Scientist: The target is LexA, the SOS-response repressor and protease from Fructilactobacillus: MMKQADYFGREIKRIREDKKFSVRQTALQAQMSNSYLSQIENGLVNIPKPITLEKLAHGLRVPKQTIFKLAGLTNTITDVTGTVHSTLIDVPIIGEIACGSPIIANENIDSYLPTRSESLPNGTNFYLKCRGASMEPKIPDGAYVLIHQQPAVENGQIAAVLLNDNETTLKRVQYQGDQVILVPDNPAPTYQPIILNQDNPGKIIGRAIQVQFNL

The starting minibinder is: SAADRYPRFGKLSPNATDEDFERYIRRMLGDPDGKNPDVRKLIKLLRKALKKARKKGTRLAMQVTPLPDNRVRVYLFNPDSNEPVAPLLVKLPD

Predicted structure:
């Protein structure tokens, strides 16, 4: 019979190895000792208390809800009476994405933004910096847009799209029959839709889920 | 109409007034006429936060996150310290 701590530890190790983090790197990011993290992964200690689970989520660069679920806590963080203090996770800002490369590779990372862990769905998340006004008013020029990596979006959602020549753009996606049309939100006549086809290929790489900008 | 001109928010414009930012935020949230009480509450918080940031010489940033049921979470914070000013839940106008 497998104890809950054994299951938890095994899943933590799996997440760490999938991210290609060492025990040492994860422990430093989580502000815990290498020995304690190793004990967690091997099921040698009880499941940590919530404050330590938040540190662990930060160290693994995943939402705290992911770790809370593994620990047998609910996904719902109660905000009934006040502010829940969330942890910050460094999420990479991606500049150029080479075709065929992993999106999150060292050569593609320009910098990082601290991001509240409850904003991060399970899976791979990254930022793009919006260039230009084609998505105004919802996405200002220079805003950082949080992207959840996924191969498709629903009709009317905003996507990050990798175009020919490795250019990345942010557009609203409209499906019309078998066509994929990238629509700018800005109604100004200088911003025209882009039709994806054999002569103008493109690949959806993620969905826009949050916009951050300075005032 | 020349109303297609929008203020730039990617970085603070030294020439943008608080009213320019408020107008842009109302358009972003789909309430250009200022009739949504949640957006009005957000604008009041924004005014207070901007005054405080200017007095302290600190910066202010905004996050906008869509939520189910046609809502958004708006979060005002200091981008250098990541200390929150306040989260606010805004229901978008239909």
């Amino acid at each position: 019979m497998m104890k809950q701590a054994d299951y938890f530890g095994r899943e933590i190790k799996r997440i760490r190895e999938d991210k290609k983090f060492s025990v040492r790197q994860t422990a430093l990011q989580a502000q815990m000792s290498n020995s304690y993290l190793s004990q967690i992964e091997n099921g040698l200690v009880n499941i940590p208390k919530p404050i330590t689970l938040e540190k662990l989520a930060h160290g693994l660069r995943v939402p705290k809800q992911t770790i809370f679920k593994l620990a047998g806590l609910t996904n719902t963080i109660t905000d009934v009476t006040g502010t829940v203090h969330s942890t910050l996770i460094d999420v990479p800002i991606i500049g150029e994405i080479a075709c065929g490369s992993p999106i999150i590779a060292n050569e593609n990372i320009d910098s990082y933004l601290p991001t509240r862990s409850e904003s991060l769905p399970n899976g791979t998340n990254f930022y793009l910096k919006c260039r230009g006004a084609s998505m105004e008013p919802k996405i200002p020029d220079g805003a950082y847009v949080l992207i959840h990596q996924q191969p498709a979006v629903e009709n009317g959602q905003i996507a990050a799209v990798l175009l020919n020549d490795n250019e990345t753009t942010l557009k609203r996606v409209q499906y019309q029959g078998d066509q994929v049309i990238l629509v700018p939100d800005n109604p100004a006549p200088t911003y025209q839709p882009i039709i994806l086809n054999q002569d103008n290929p493109g690949k959806i790489i993620g969905r826009a889920i949050q916009v951050q900008f300075n005032l | 109409s020349a109303a297609d001109r929008y203020p730039r928010f990617g970085k603070l414009s030294p020439n943008a007034t608080d009213e320019d930012f408020e107008r842009y935020i109302r358009r972003m949230l789909g309430d250009p006429d200022g009739k949504n009480p949640d957006v009005r509450k957000l604008i009041k918080l924004l005014r207070k936060a901007l005054k405080k940031a200017r007095k302290k010489g600190t910066r202010l940033a905004m996050q906008v996150t869509p939520l189910p049921d046609n809502r958004v979470r708006v979060y005002l914070f200091n981008p250098d310290s990541n200390e929150p000013v306040a989260p606010l839940l805004v229901k978008l106008p239909d």

Colleague: All structures and binding outcomes here are computed predictions, untested by experiment.

Scientist: The first step is Lys11→Leu, at a binder loop residue that grazes target Asp141. True or false: this variant would outperform the start.

Colleague: False, the two are predicted to tie. Leucine finds no steady contact, and the lysine's faint one apparently adds little. The start remains the running best.

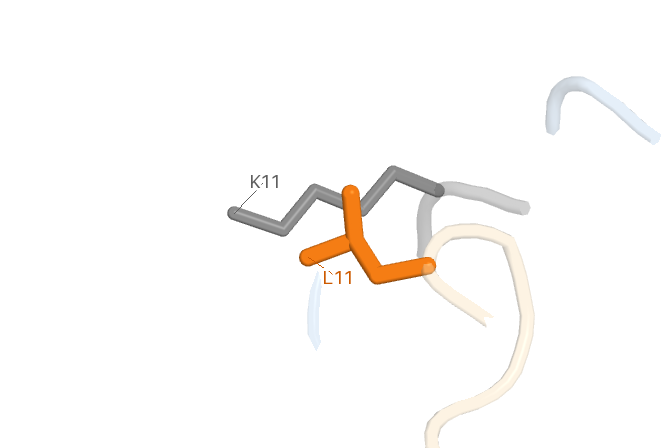
Lys11→Leu, with the old side chain gray and the new one orange; target residues, otherwise blue, are too distant to appear. These views use one predicted model apiece and draw its polar contacts as dashes; the description keeps to bonds found in a majority of the models.

Scientist: Ala61, in the binder's first strand, brushes target Phe213, Asn214 and Leu215. Does Ala61→Trp give LexA a stronger partner?

Colleague: No, an equivalent one in the predictions. Tryptophan lies against target Leu113, Pro114, Gln212 and Asn214, hydrogen-bonding to the last. But the pose shifts, and binder Gln63 and Phe77 trade contacts with target Gln212 for others, so gains and losses may cancel.

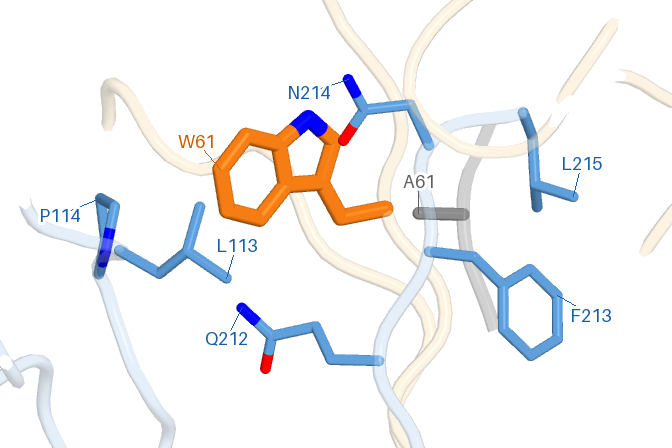
Ala61→Trp with target Leu113, Pro114 and Gln212 through Leu215.

Scientist: Pro87, in the binder's third strand, has no steady target contact. Does Pro87→Leu lose or gain affinity?

Colleague: It gains predicted affinity and becomes the running best. Leucine reaches target Val80 in a shifted pose, although binder Ile25 leaves target Phe213. The new hydrophobic contact may explain the gain, and removing proline may also suit the strand.

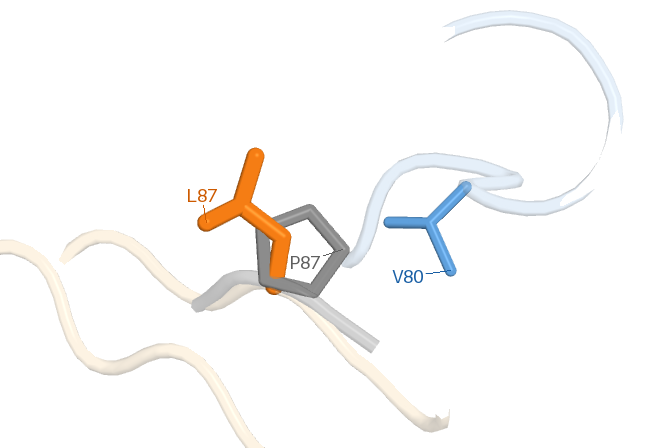
Pro87→Leu beside target Val80, with the old binder laid onto the new pose.

Scientist: Leu89, in that same strand, just reaches target Thr74. Is Leu89→Val likely to harm binding?

Colleague: No, it is predicted to be neutral, so leucine stays. The shorter valine has no lasting contact, suggesting that the original touch matters little.

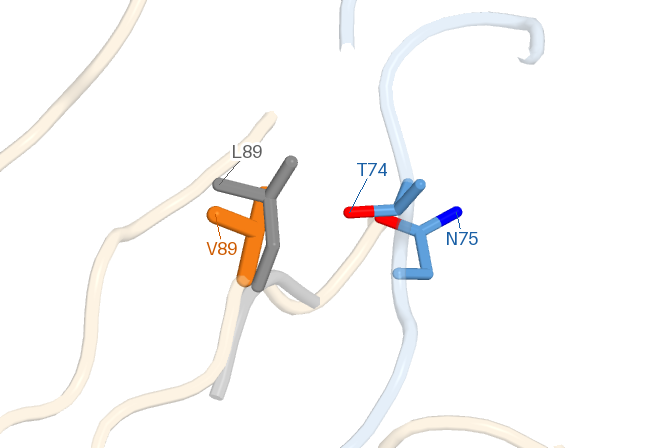
Leu89→Val near target Thr74 and Asn75.

Scientist: Met28, in the binder's first helix, nestles against target Pro137, Lys138, Pro140 and Phe213. How does Met28→Arg affect recognition?

Colleague: Predicted recognition suffers greatly. Arginine keeps only Pro140 and Phe213. Binder Arg27 also leaves target Pro137, and binder Asn82 loses its backbone hydrogen bond to target Arg116. The likely problem is placing a charge against a largely nonpolar patch, so methionine stays.

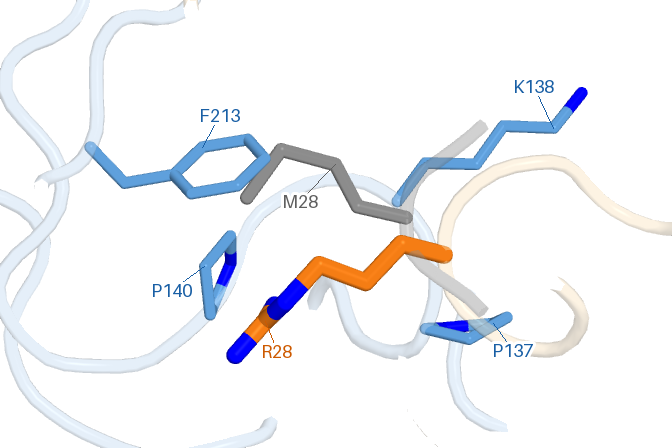
Met28→Arg with target Pro137, Lys138, Pro140 and Phe213.

Scientist: Binder loop residue Asn82 rests on target Leu88, besides making that bond to Arg116. True or false: Asn82→Phe would outperform the running best.

Colleague: False, the modelled result is a tie. Phenylalanine keeps both interactions and adds target Pro114, but that extra contact seems to be worth little.

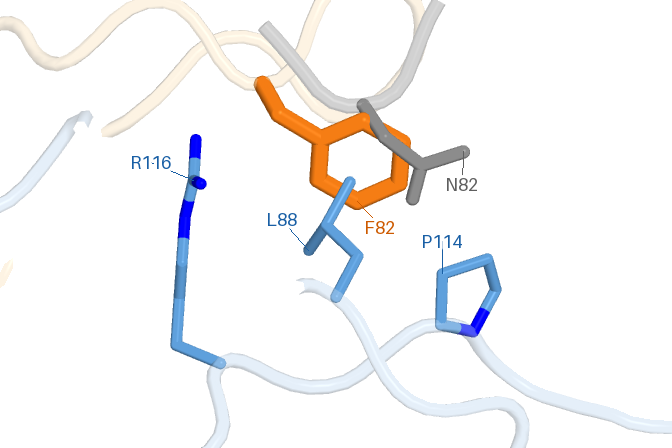
Asn82→Phe with target Leu88, Pro114 and Arg116.

Scientist: Phe21, in the binder's first helix, makes no consistent contact with LexA. Does Phe21→Lys make a stronger partner?

Colleague: Yes, a stronger one by prediction, and it joins Leu87 in the running best. Lysine lies along target Leu215 and hydrogen-bonds to its backbone. Leu215 ends the target chain shown, so a positive side chain plausibly suits it.

The pose also shifts, which may contribute. Binder Tyr6 gains target Pro187, Ala188 and Pro189, while binder Phe9 leaves target Phe213 and Leu215, and binder Arg27 leaves target Pro137.

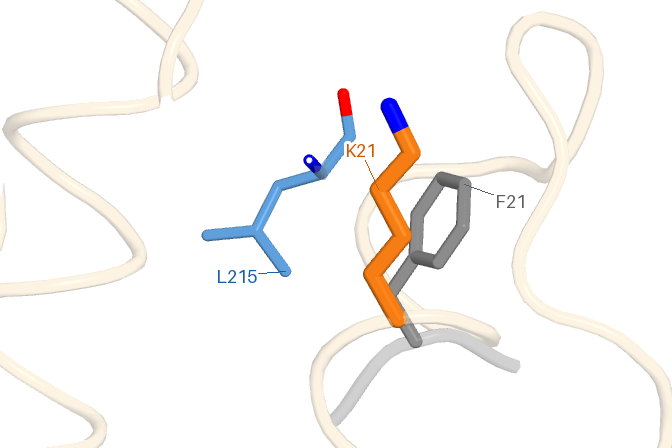
Phe21→Lys beside target Leu215, with the old binder laid onto the new pose.

Scientist: Binder loop residue Phe9 now sits against target Glu136 and Pro137. Does Phe9→Asn lose or gain affinity?

Colleague: Neither, as computed, so phenylalanine stays. Asparagine only skims target Lys129. The pose moves, and binder Tyr6 loses its new contacts while binder Arg27 regains target Pro137, perhaps compensating.

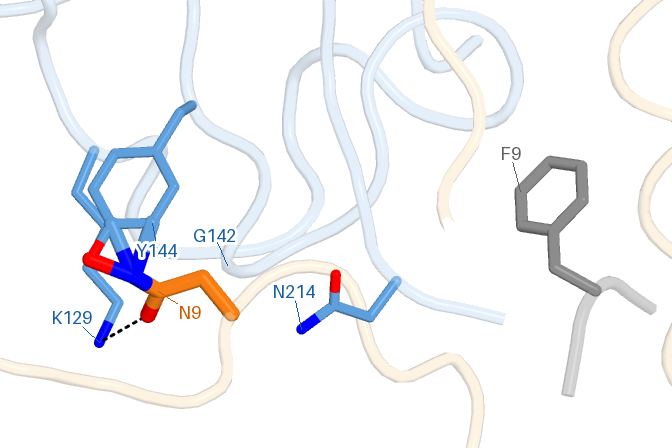
Phe9→Asn with target Lys129, Gly142, Tyr144 and Asn214, the old binder laid onto the new pose.

Scientist: Pro66, in the binder's first strand, lightly touches target Ile209. Is Pro66→Met likely to be harmful?

Colleague: No, the expected effect is neutral. Methionine has the backbone NH that proline lacks, and its backbone hydrogen-bonds to that of Ile209. However, binder Gln63 loses its hydrogen bond to target Gln210 and its packing against Gln212, possibly offsetting the gain.

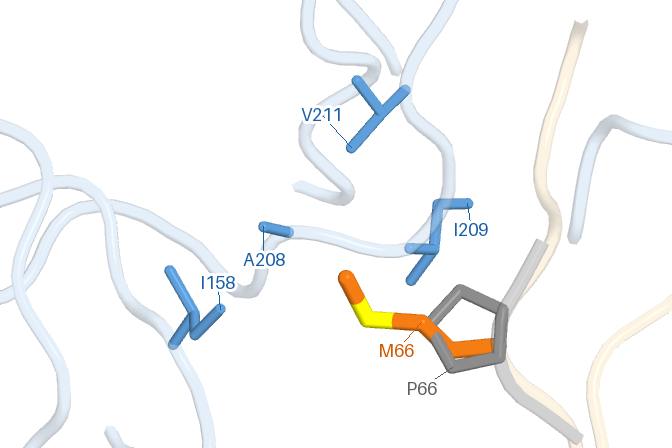
Pro66→Met with target Ile158, Ala208, Ile209 and Val211, the old binder laid onto the new pose.

Scientist: Arg5, in a binder loop, has no stable partner on the target. What does Arg5→His do to recognition?

Colleague: Predicted recognition looks essentially the same. Histidine finds no partner either. Binder Tyr6 and Pro7 lose touch with target Pro187, which suggests those contacts are dispensable.

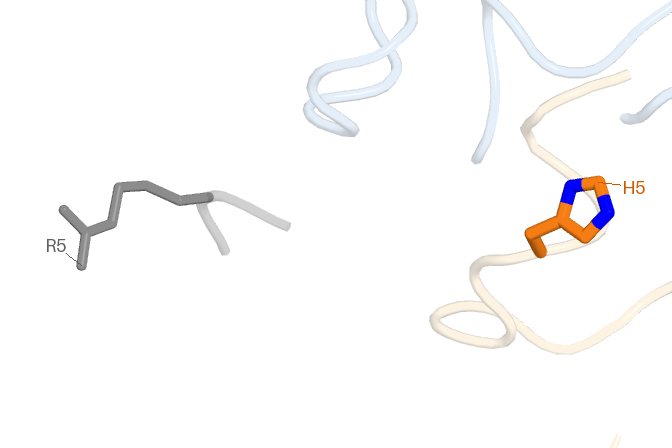
Arg5→His, with the old binder laid onto the new pose and no target residue near enough to draw.

Scientist: Binder strand residue Leu89 now grazes target Leu73. True or false: Leu89→Glu would outperform the running best.

Colleague: False, they tie in the predictions. Glutamate makes no steady contact. Target Arg116 gains binder Tyr75 but loses its bond to binder Asn82, and binder Pro7 leaves target Pro187. As with valine, position 89 seems peripheral to binding.

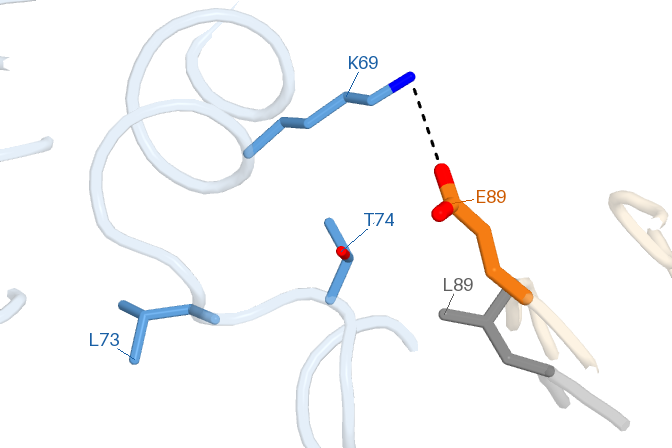
Leu89→Glu near target Lys69, Leu73 and Thr74.

Scientist: Pro68, in the binder's first strand, has no regular contact with LexA. Would Pro68→Met give it a stronger partner?

Colleague: No, an equivalent one as modelled. The pose shifts, and binder Tyr6 and Pro7 slip off target Pro187. Methionine does not engage the target either, probably why it adds nothing.

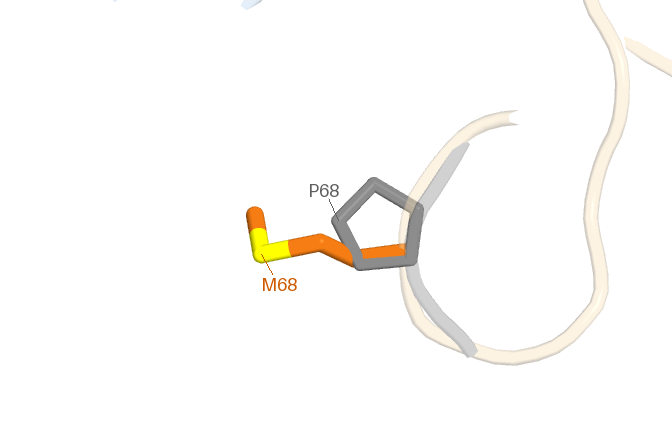
Pro68→Met, with the old binder laid onto the new pose and no target residue within drawing range.

Scientist: Back in the binder loop, Phe9 leans on target Glu136 and Pro137. Does affinity fall or rise with Phe9→Leu?

Colleague: Predicted affinity does neither. Leucine only brushes Glu136, and binder Pro7 loses target Pro187. The aromatic ring appears unnecessary here.

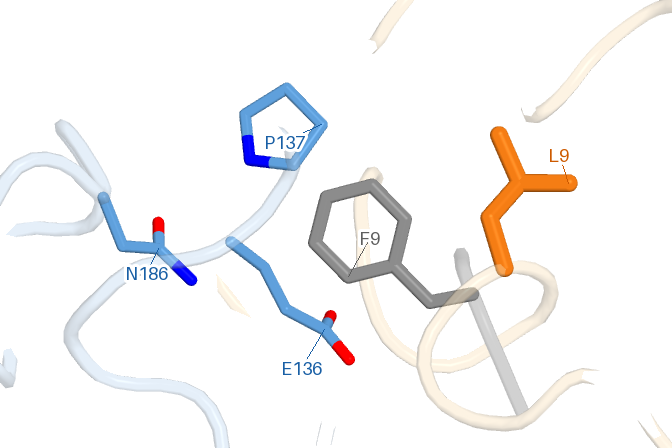
Phe9→Leu with target Glu136, Pro137 and Asn186.

Scientist: Binder loop residue Asn82 still meets target Leu88 and bonds through its backbone to Arg116. Is Asn82→His likely to hurt binding?

Colleague: No, it is computed to be neutral. Like phenylalanine, histidine retains both interactions and adds target Pro114. A bond made by the backbone may explain the tolerance for different side chains.

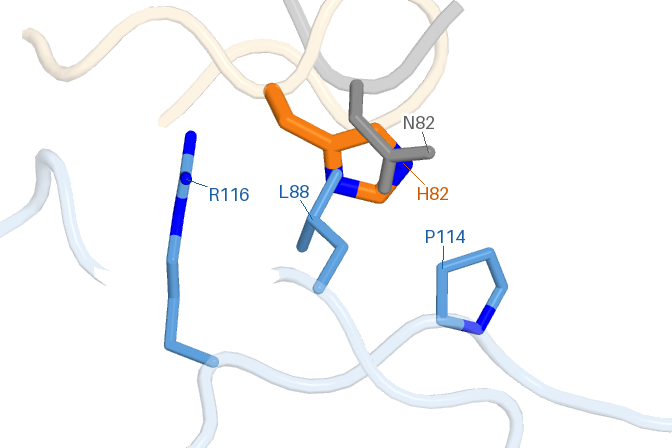
Asn82→His with target Leu88, Pro114 and Arg116.

Scientist: Met62, in the binder's first strand, pairs backbones with target Phe213 and lies against both Phe213 and Leu215. How does recognition respond to Met62→Trp?

Colleague: It suffers greatly in the predictions, so methionine stays. Tryptophan keeps those contacts, but the pose shifts. Binder Tyr24 loses its hydrogen bond to target Glu136, and binder Tyr6 and Pro7 leave target Pro187, while binder Met28 and Tyr75 gain target Lys138 and Arg116, respectively. The contacts alone don't explain so large a drop; perhaps the rigid, bulky ring fits poorly where methionine can flex.

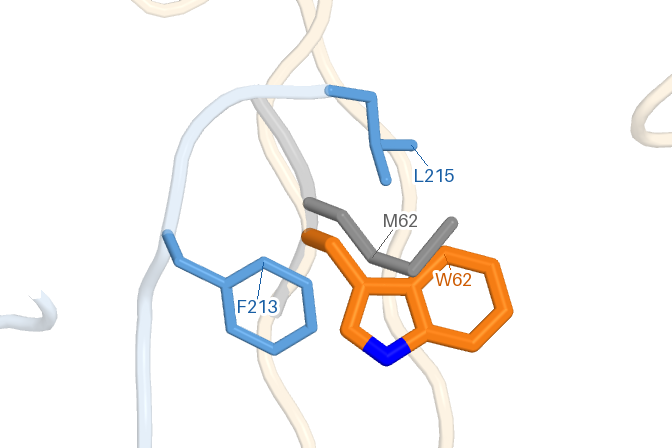
Met62→Trp with target Phe213 and Leu215.

Scientist: Phe9→Tyr adds a hydroxyl to the binder loop ring resting on target Glu136 and Pro137. True or false: this change would outperform the running best.

Colleague: False, a tie is predicted. Tyrosine holds no steady contact, and binder Tyr6 and Pro7 lose target Pro187. Since asparagine and leucine also tie, position 9 probably contributes little.

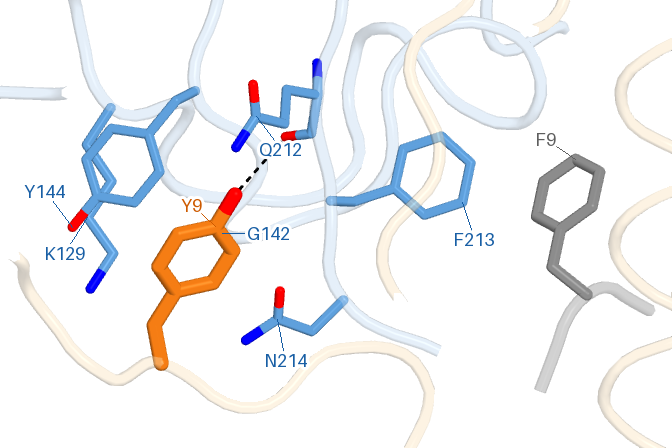
Phe9→Tyr with target Lys129, Gly142, Tyr144 and Gln212 through Asn214.

Scientist: Which design is best overall?

Colleague: The one carrying Pro87→Leu and Phe21→Lys, which is predicted to bind far better than the start: SAADRYPRFGKLSPNATDEDKERYIRRMLGDPDGKNPDVRKLIKLLRKALKKARKKGTRLAMQVTPLPDNRVRVYLFNPDSNEPVALLLVKLPD

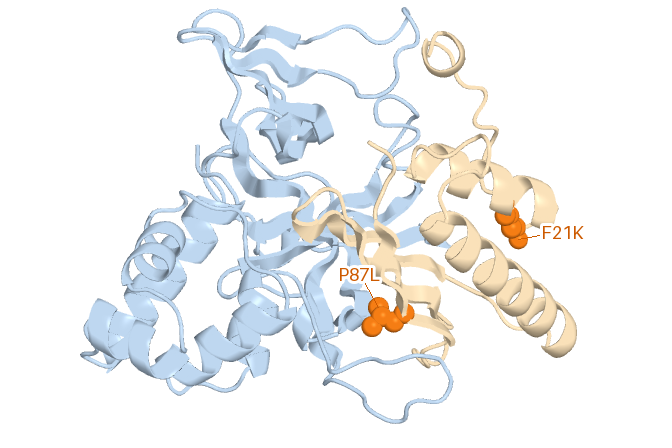
The final complex, with the target pale blue, the binder pale orange, and the changed side chains Lys21 and Leu87 as orange spheres.

Scientist: What does this target want from a binder?

Colleague: The predictions favor backbone pairing along the end of the target chain, with binder Leu60, Met62 and Val64 bonded to target Leu215, Phe213 and Val211, respectively. Beside them, polar binder Gln63 and Thr65 hydrogen-bond to target Gln210. Nonpolar binder Leu12, Ile25, Met28 and Met62 cover the patch formed by target Pro137, Pro140, Phe213 and Leu215. Nearby, binder Tyr24 bonds to target Glu136, and binder Lys11 forms a salt bridge with target Asp141.

They also favor lysine at binder position 21, reaching the backbone of target Leu215, and leucine over proline at 87, although its contact with target Val80 is not a steady feature of the final model. Keep flexible, nonpolar methionine at 28 and 62, avoiding arginine's charge at the former and tryptophan's bulk at the latter. Binder positions 9, 82 and 89 tolerate varied side chains, and extra contacts at 61, 66 or 82 bring no predicted gain.